# Editing a minibinder against ribonuclease VapC

The target is VapC, a bacterial ribonuclease.

Target sequence: MSDLVLVDTSAWICFFSRRGFEDLKKALSTLLDEDRAAIAGPILVELIQGTRTTEEKETIKTLIRGLHWFSVSDDHWHKASEMAFALRRKGVTSSAVDTLIAVLAIDYRCSLLHKDSHFELIARNSLLRCYQ

Starting binder, 83 residues: MSELKSILKELKRQKKKHPKFRYQLQILIKMAKKIMKREENGDDDDDDDDFPFGNPRLLYHLARTMMKMVREDDDDDDDDDDD

The site is mostly helical. It combines nonpolar target residues, including Phe15, Phe16, Leu32, Ile60 and Leu63, with charged ones such as Arg18, Glu22, Asp33 and Glu55. All structures and binding outcomes here are computed, with no experimental support.

Each step edits the current lead, the best binder so far, and edits carry forward only where stated. Residues belong to the binder unless marked as the target's.

## Step 1: Asp43Arg/Phe53Val/Leu62Val

With Asp43Arg/Phe53Val/Leu62Val, predicted binding weakens relative to the current lead. Loop position 43 loses its salt bridge to target Arg18, and Val53 loses the ring's packing against target Phe16, Glu56, Thr59 and Ile60. Neighbouring backbone hydrogen bonds to target Phe16 also disappear. Val62 keeps leucine's partners, so the loop edits seem the likelier cause.

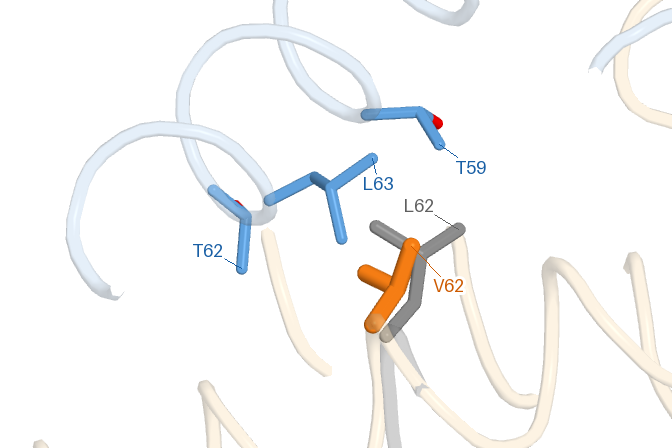
Leu62Val beside target Thr59, Thr62 and Leu63, with the old side chain gray, the new one orange and target residues blue. Only one of the repeated predictions is pictured each time, with dashes for its possible hydrogen bonds; a bond that most other predictions lack is treated as absent in the text.

## Step 2: Leu62Phe

Leu62Phe is flagged as probably far looser than the current lead in the prediction. Leu62, in helix 3, fits against target Thr59, Thr62 and Leu63. With phenylalanine, the binder cannot be placed reliably, suggesting too little room for a ring.

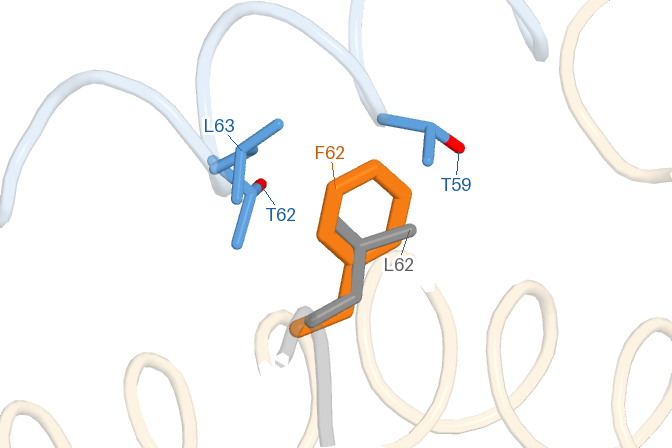
Leu62Phe with target Thr59, Thr62 and Leu63.

## Step 3: Met66Ser

Within the binder, Met66Ser leaves predicted affinity essentially unaltered. Both side chains only graze target Thr62 from helix 3, so there is apparently little packing to lose.

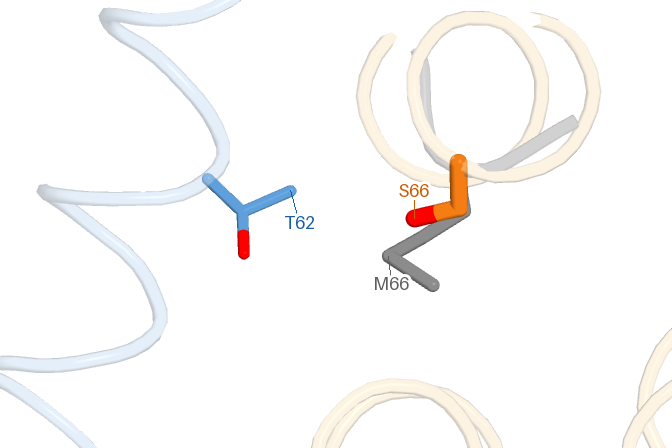
Met66Ser near target Thr62.

## Step 4: Arg38Gln/Asp49Glu/Phe53Asp

With Arg38Gln/Asp49Glu/Phe53Asp, modelled binding weakens sharply, and no dependable bound arrangement emerges. Previously, Arg38 lay against target Arg18 and Asp49 had no stable partner. Replacing the Phe53 ring with a carboxylate beside target Phe16, Ile60 and acidic Glu56 is a plausible cause, though it is not isolated.

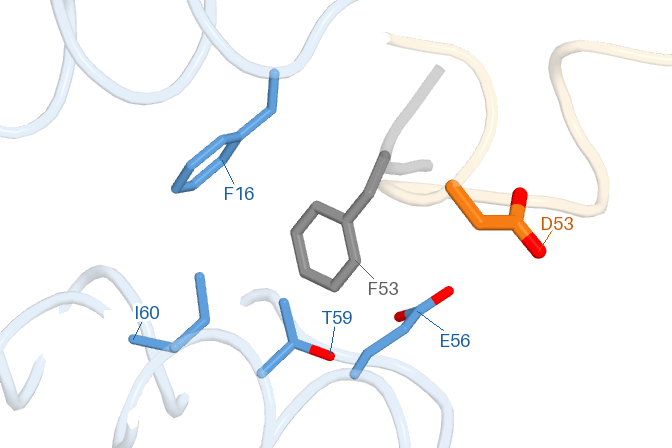
Phe53Asp with target Phe16, Glu56, Thr59 and Ile60.

## Step 5: Arg57Tyr

Arg57Tyr is predicted to bind more loosely than the current lead. In helix 3, tyrosine retains packing against target Phe15 and Lys25 and adds Lys26, but trades the salt bridge to target Glu22 for a hydrogen bond. Gly54 and Asn55 also lose their backbone bonds to target Phe16, which may contribute.

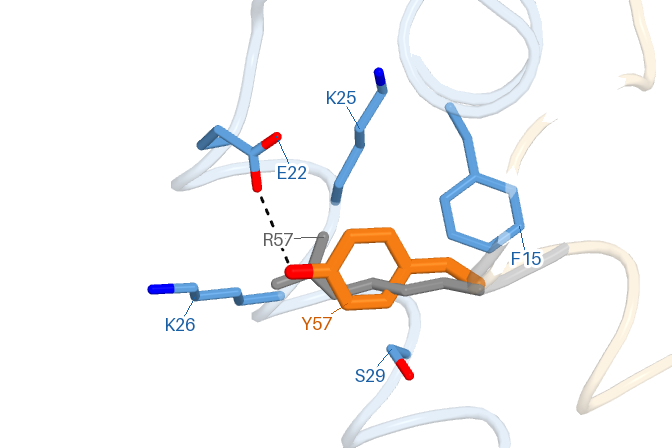
Arg57Tyr with target Phe15, Glu22, Lys25 and Lys26.

## Step 6: Arg38His

Within the binder, Arg38His increases predicted affinity for the target. Arg38, in helix 2, holds a positive charge close to target Arg18. Histidine, usually neutral, keeps the packing and presumably eases the repulsion. His61 also gains a hydrogen bond to the backbone of target Ser29. The edit joins the current lead.

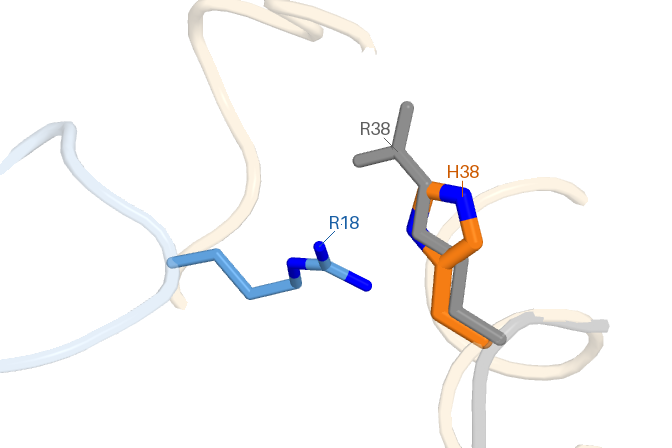
Arg38His beside target Arg18.

## Step 7: Ile7Thr/Asp45Glu/His61Phe

With Ile7Thr/Asp45Glu/His61Phe, predicted binding improves relative to the current lead. Position 61, in helix 3, gives up hydrogen bonds to target Ser29 and now nestles against target Leu32, Leu63, Gly66 and Leu67. This nonpolar patch should suit phenylalanine, although the edit is not tested alone. Position 7 has no lasting target contact, while loop position 45 loses its bonds to target Arg18 and Arg19. All three edits carry forward.

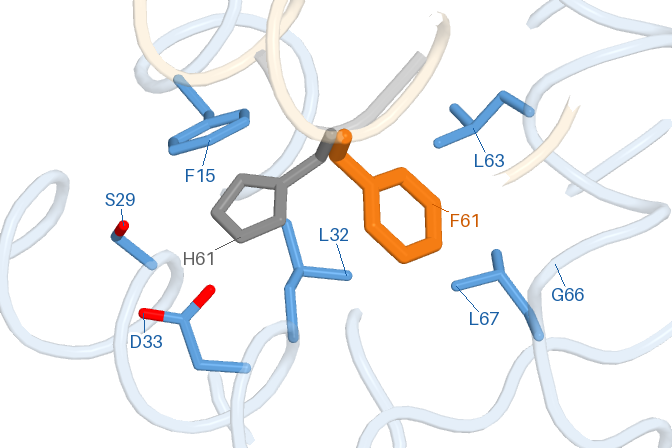
His61Phe with target Ser29, Leu32, Leu63, Gly66 and Leu67.

## Step 8: Met31Gln/Asp43Leu/Phe53Val

Met31Gln/Asp43Leu/Phe53Val is flagged as much looser in predicted binding. Gln31, in helix 2, gains a hydrogen bond to target Thr59, and Leu43 brushes target Arg18. However, Val53 again loses the ring's contacts, and Asn55 loses its backbone bond to target Phe16. These losses probably outweigh the gains.

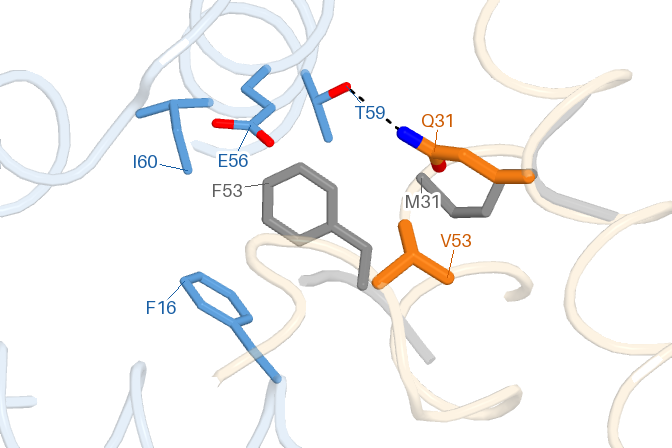
Phe53Val and Met31Gln with target Phe16, Glu56, Thr59 and Ile60.

## Step 9: Arg57Glu/Leu58Ser/Met69Ile

The Arg57Glu/Leu58Ser/Met69Ile change greatly decreases computed affinity. Glu57 forfeits the salt bridge to target Glu22, whose negative charge it shares. Ser58, also in helix 3, still meets target Phe15 and Phe16, but offers their rings a small polar group. Either edit could be costly. Ile69 preserves contact with target Arg65.

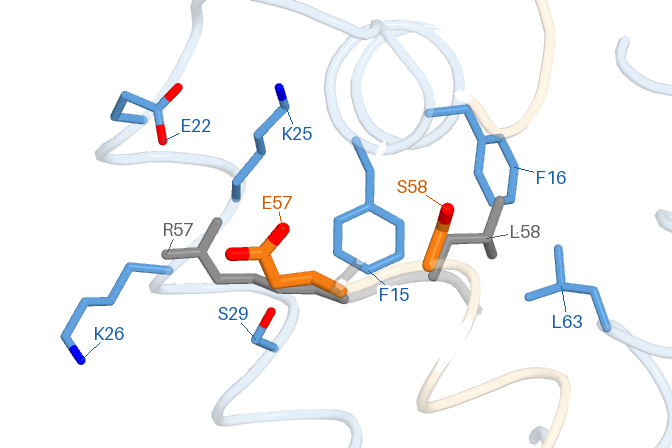
Arg57Glu and Leu58Ser with target Phe15, Phe16, Glu22 and Lys25.

## Step 10: His38Arg/Thr65Val/Met69Ile

With His38Arg/Thr65Val/Met69Ile, predicted binding is about unchanged. In helix 3, Val65 still meets target Arg65 and Gly66, and Ile69 meets target Arg65. Arg38 rests against target Arg18 as histidine does. The contacts do not explain why reversing step 6 carries no net cost, so histidine's advantage may depend on other residues.

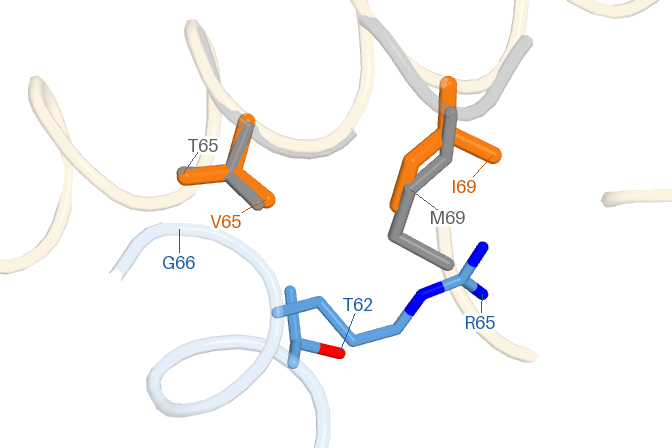
Thr65Val and Met69Ile with target Thr62, Arg65 and Gly66.

## Step 11: Arg57Tyr

Arg57Tyr, retried on the current lead, is probably indistinguishable from it in predicted binding. Tyrosine loses the salt bridge to target Glu22 and only skims target Phe15 and Ser29. Unlike in step 5, the loop's backbone bonds survive, suggesting that they matter more than this salt bridge.

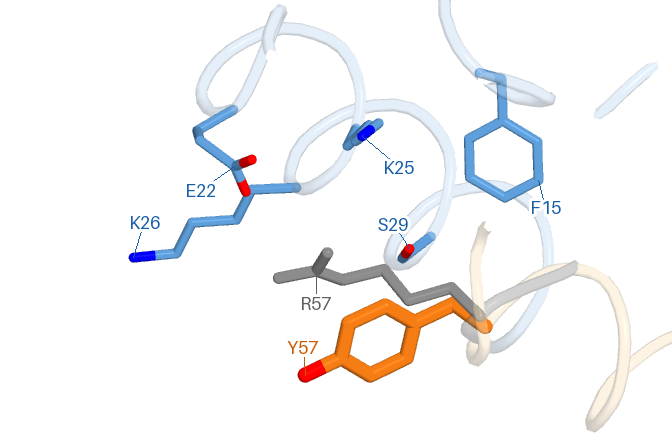
Arg57Tyr with target Phe15, Glu22, Lys25 and Ser29.

## Step 12: Phe53Val

Within the binder, Phe53Val sharply decreases predicted affinity. Packing against target Phe16, Glu56, Thr59 and Ile60 gives way to glancing contact with target Phe16 and Arg18. Gly54 and Asn55 both lose their backbone bonds to target Phe16. This single edit suggests that the ring both fills a surface valine cannot span and positions the adjoining loop.

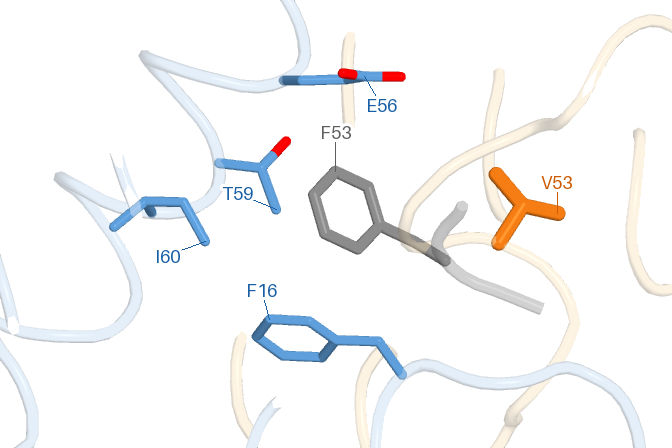
Phe53Val with target Phe16, Glu56, Thr59 and Ile60.

## Step 13: Leu58Ala

With Leu58Ala, modelled binding weakens relative to the current lead. Alanine still touches target Phe15 and Phe16, but its methyl group probably covers less of their rings. Lost bulk would also fit the serine variant in step 9.

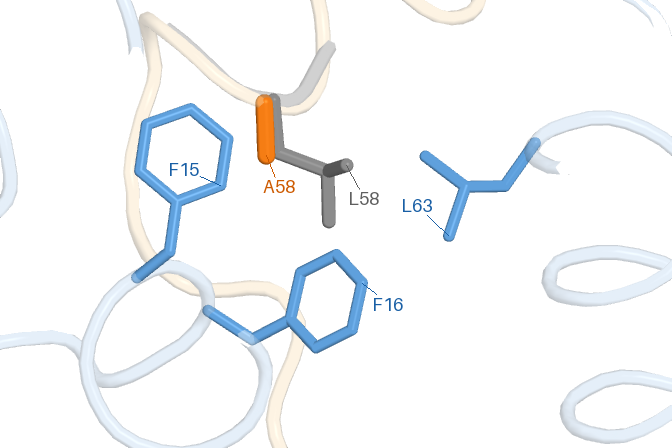
Leu58Ala with target Phe15, Phe16 and Leu63.

## Step 14: Lys30Tyr/Gly54Ser/Arg64Gln

Lys30Tyr/Gly54Ser/Arg64Gln is expected to bind more loosely than the current lead. Salt bridges vanish between Lys30 in helix 2 and target Glu55, and between Arg64 in helix 3 and target Asp33. Ser54 keeps the backbone bond to target Phe16 and adds contact with target Arg18. The lost charge pairs are a likely explanation, but no edit is isolated.

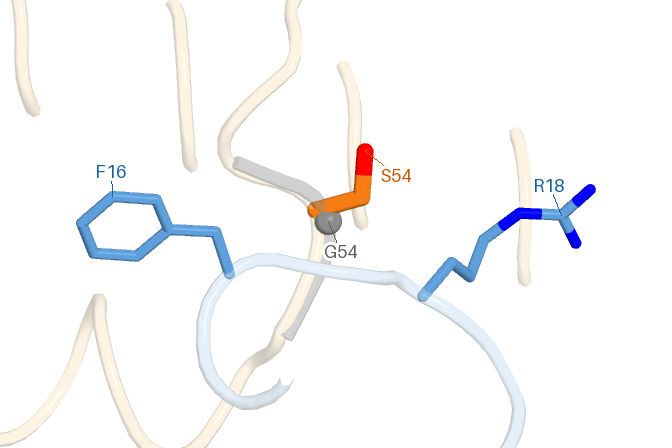
Gly54Ser with target Phe16 and Arg18.

## Step 15: Phe51Glu

The Phe51Glu change does not appreciably alter computed affinity. Neither residue at this loop position engages the target consistently. Asp43 gains salt bridges to target Arg18 and Arg19 without evident net benefit.

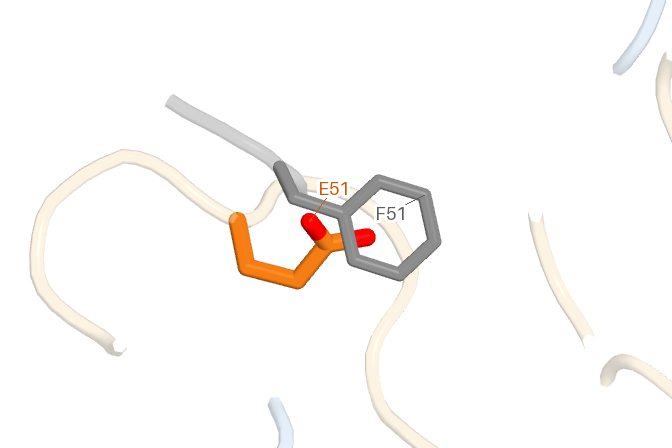
Phe51Glu, with no target residue close enough to draw.

## Step 16: Phe61Trp

With Phe61Trp, predicted binding weakens. Tryptophan keeps phenylalanine's partners and adds a hydrogen bond to the backbone of target Leu32, but Thr65 loses contact with target Arg65 and Gly66. The larger ring may prop the next helical turn away from the target.

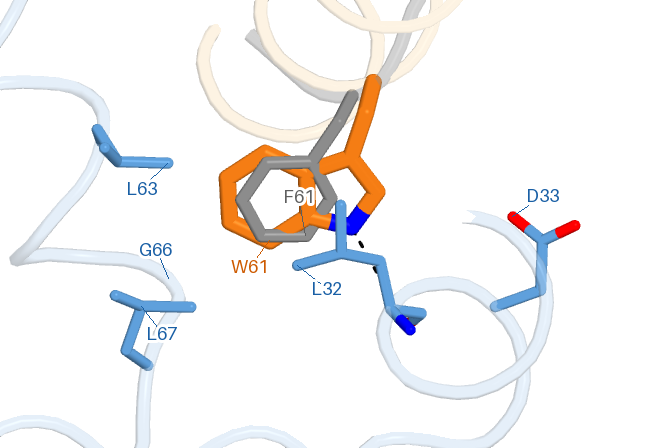
Phe61Trp with target Leu32, Leu63, Gly66 and Leu67.

## Step 17: Asp49Glu

Asp49Glu is flagged as probably indistinguishable from the current lead in modelled binding. The longer loop side chain keeps its charge and just reaches target Arg52, apparently too lightly to matter.

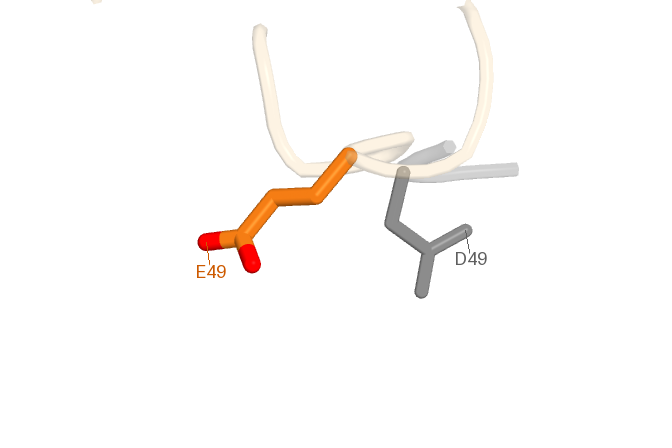
Asp49Glu, shown without target residues.

## Step 18: Tyr23Met/Asp50Ser/Met66Leu

Within the binder, Tyr23Met/Asp50Ser/Met66Leu leaves predicted affinity about the same. Met23, in helix 2, maintains packing against target Glu58. Loop position 50 exchanges its salt bridge with target Arg52 for a backbone hydrogen bond, and Leu66 loses touch with target Thr62. These positions appear tolerant, at least in combination.

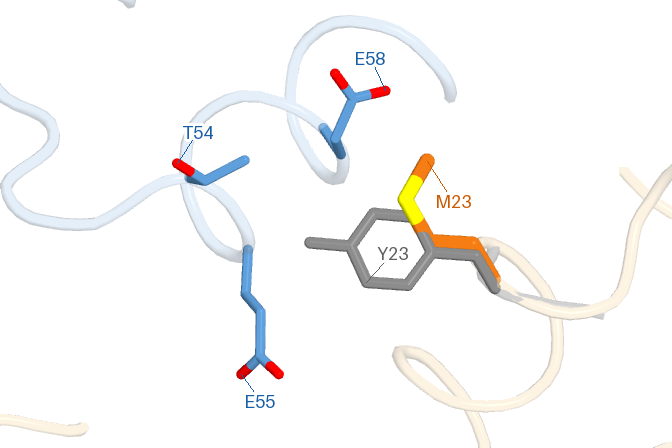
Tyr23Met with target Thr54, Glu55 and Glu58.

## Step 19: Pro52Tyr/Phe61His/Met66Leu

With Pro52Tyr/Phe61His/Met66Leu, predicted binding weakens relative to the current lead. Position 52 leaves target Glu56 and forms a backbone bond to target Phe16, while Gly54 and Asn55 lose bonds to target Phe16 and Phe15, respectively. His61 bonds to the backbone of target Leu63 but misses Leu67, and Leu66 only grazes target Thr62. Both a shifted loop and a more polar ring could contribute.

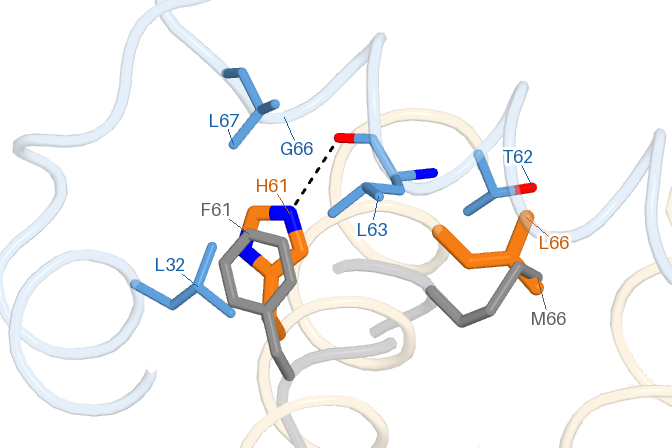
Phe61His and Met66Leu with target Leu32, Thr62, Leu63, Gly66 and Leu67.

## What this target wants from a binder

The best design overall comes from step 7 and carries Ile7Thr/Arg38His/Asp45Glu/His61Phe. It is predicted to bind better than the start, with a confidently modelled interface.

Final sequence: MSELKSTLKELKRQKKKHPKFRYQLQILIKMAKKIMKHEENGDDEDDDDDFPFGNPRLLYFLARTMMKMVREDDDDDDDDDDD

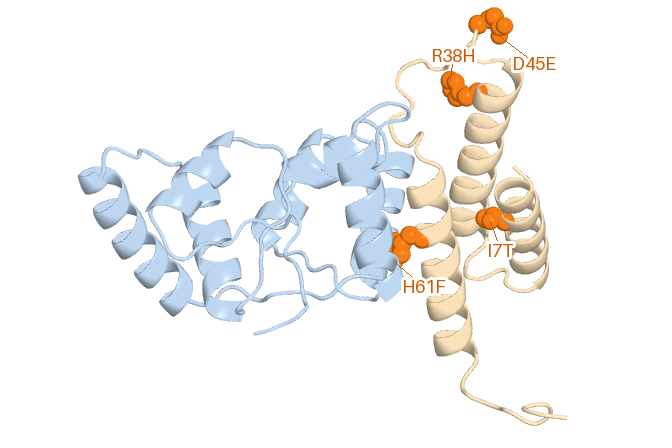
The final complex, with the target pale blue, the binder pale orange and side chains that differ from the start as orange spheres.

The predictions favor a nonpolar core built from the loop and helix 3. Phe53 covers target Phe16 and Ile60, supported by backbone hydrogen bonds from Gly54 and Asn55. Leu58 supplies bulk against target Phe15 and Phe16, Phe61 meets the target's leucine patch, and Leu62 fits beside target Leu63.

Around this core, the evidence is less direct. The predictions lean toward keeping positive Lys30 and Arg64 opposite target Glu55 and Asp33. Histidine at 38 and arginine at 57 are each favored in one sequence background, with no clear advantage in another. Positions 49, 51 and 66 tolerate the single edits tried.

The changes to avoid, by these predictions, are shrinking Phe53 or Leu58, enlarging Phe61 or Leu62, and disturbing the loop's backbone bonds to target Phe16.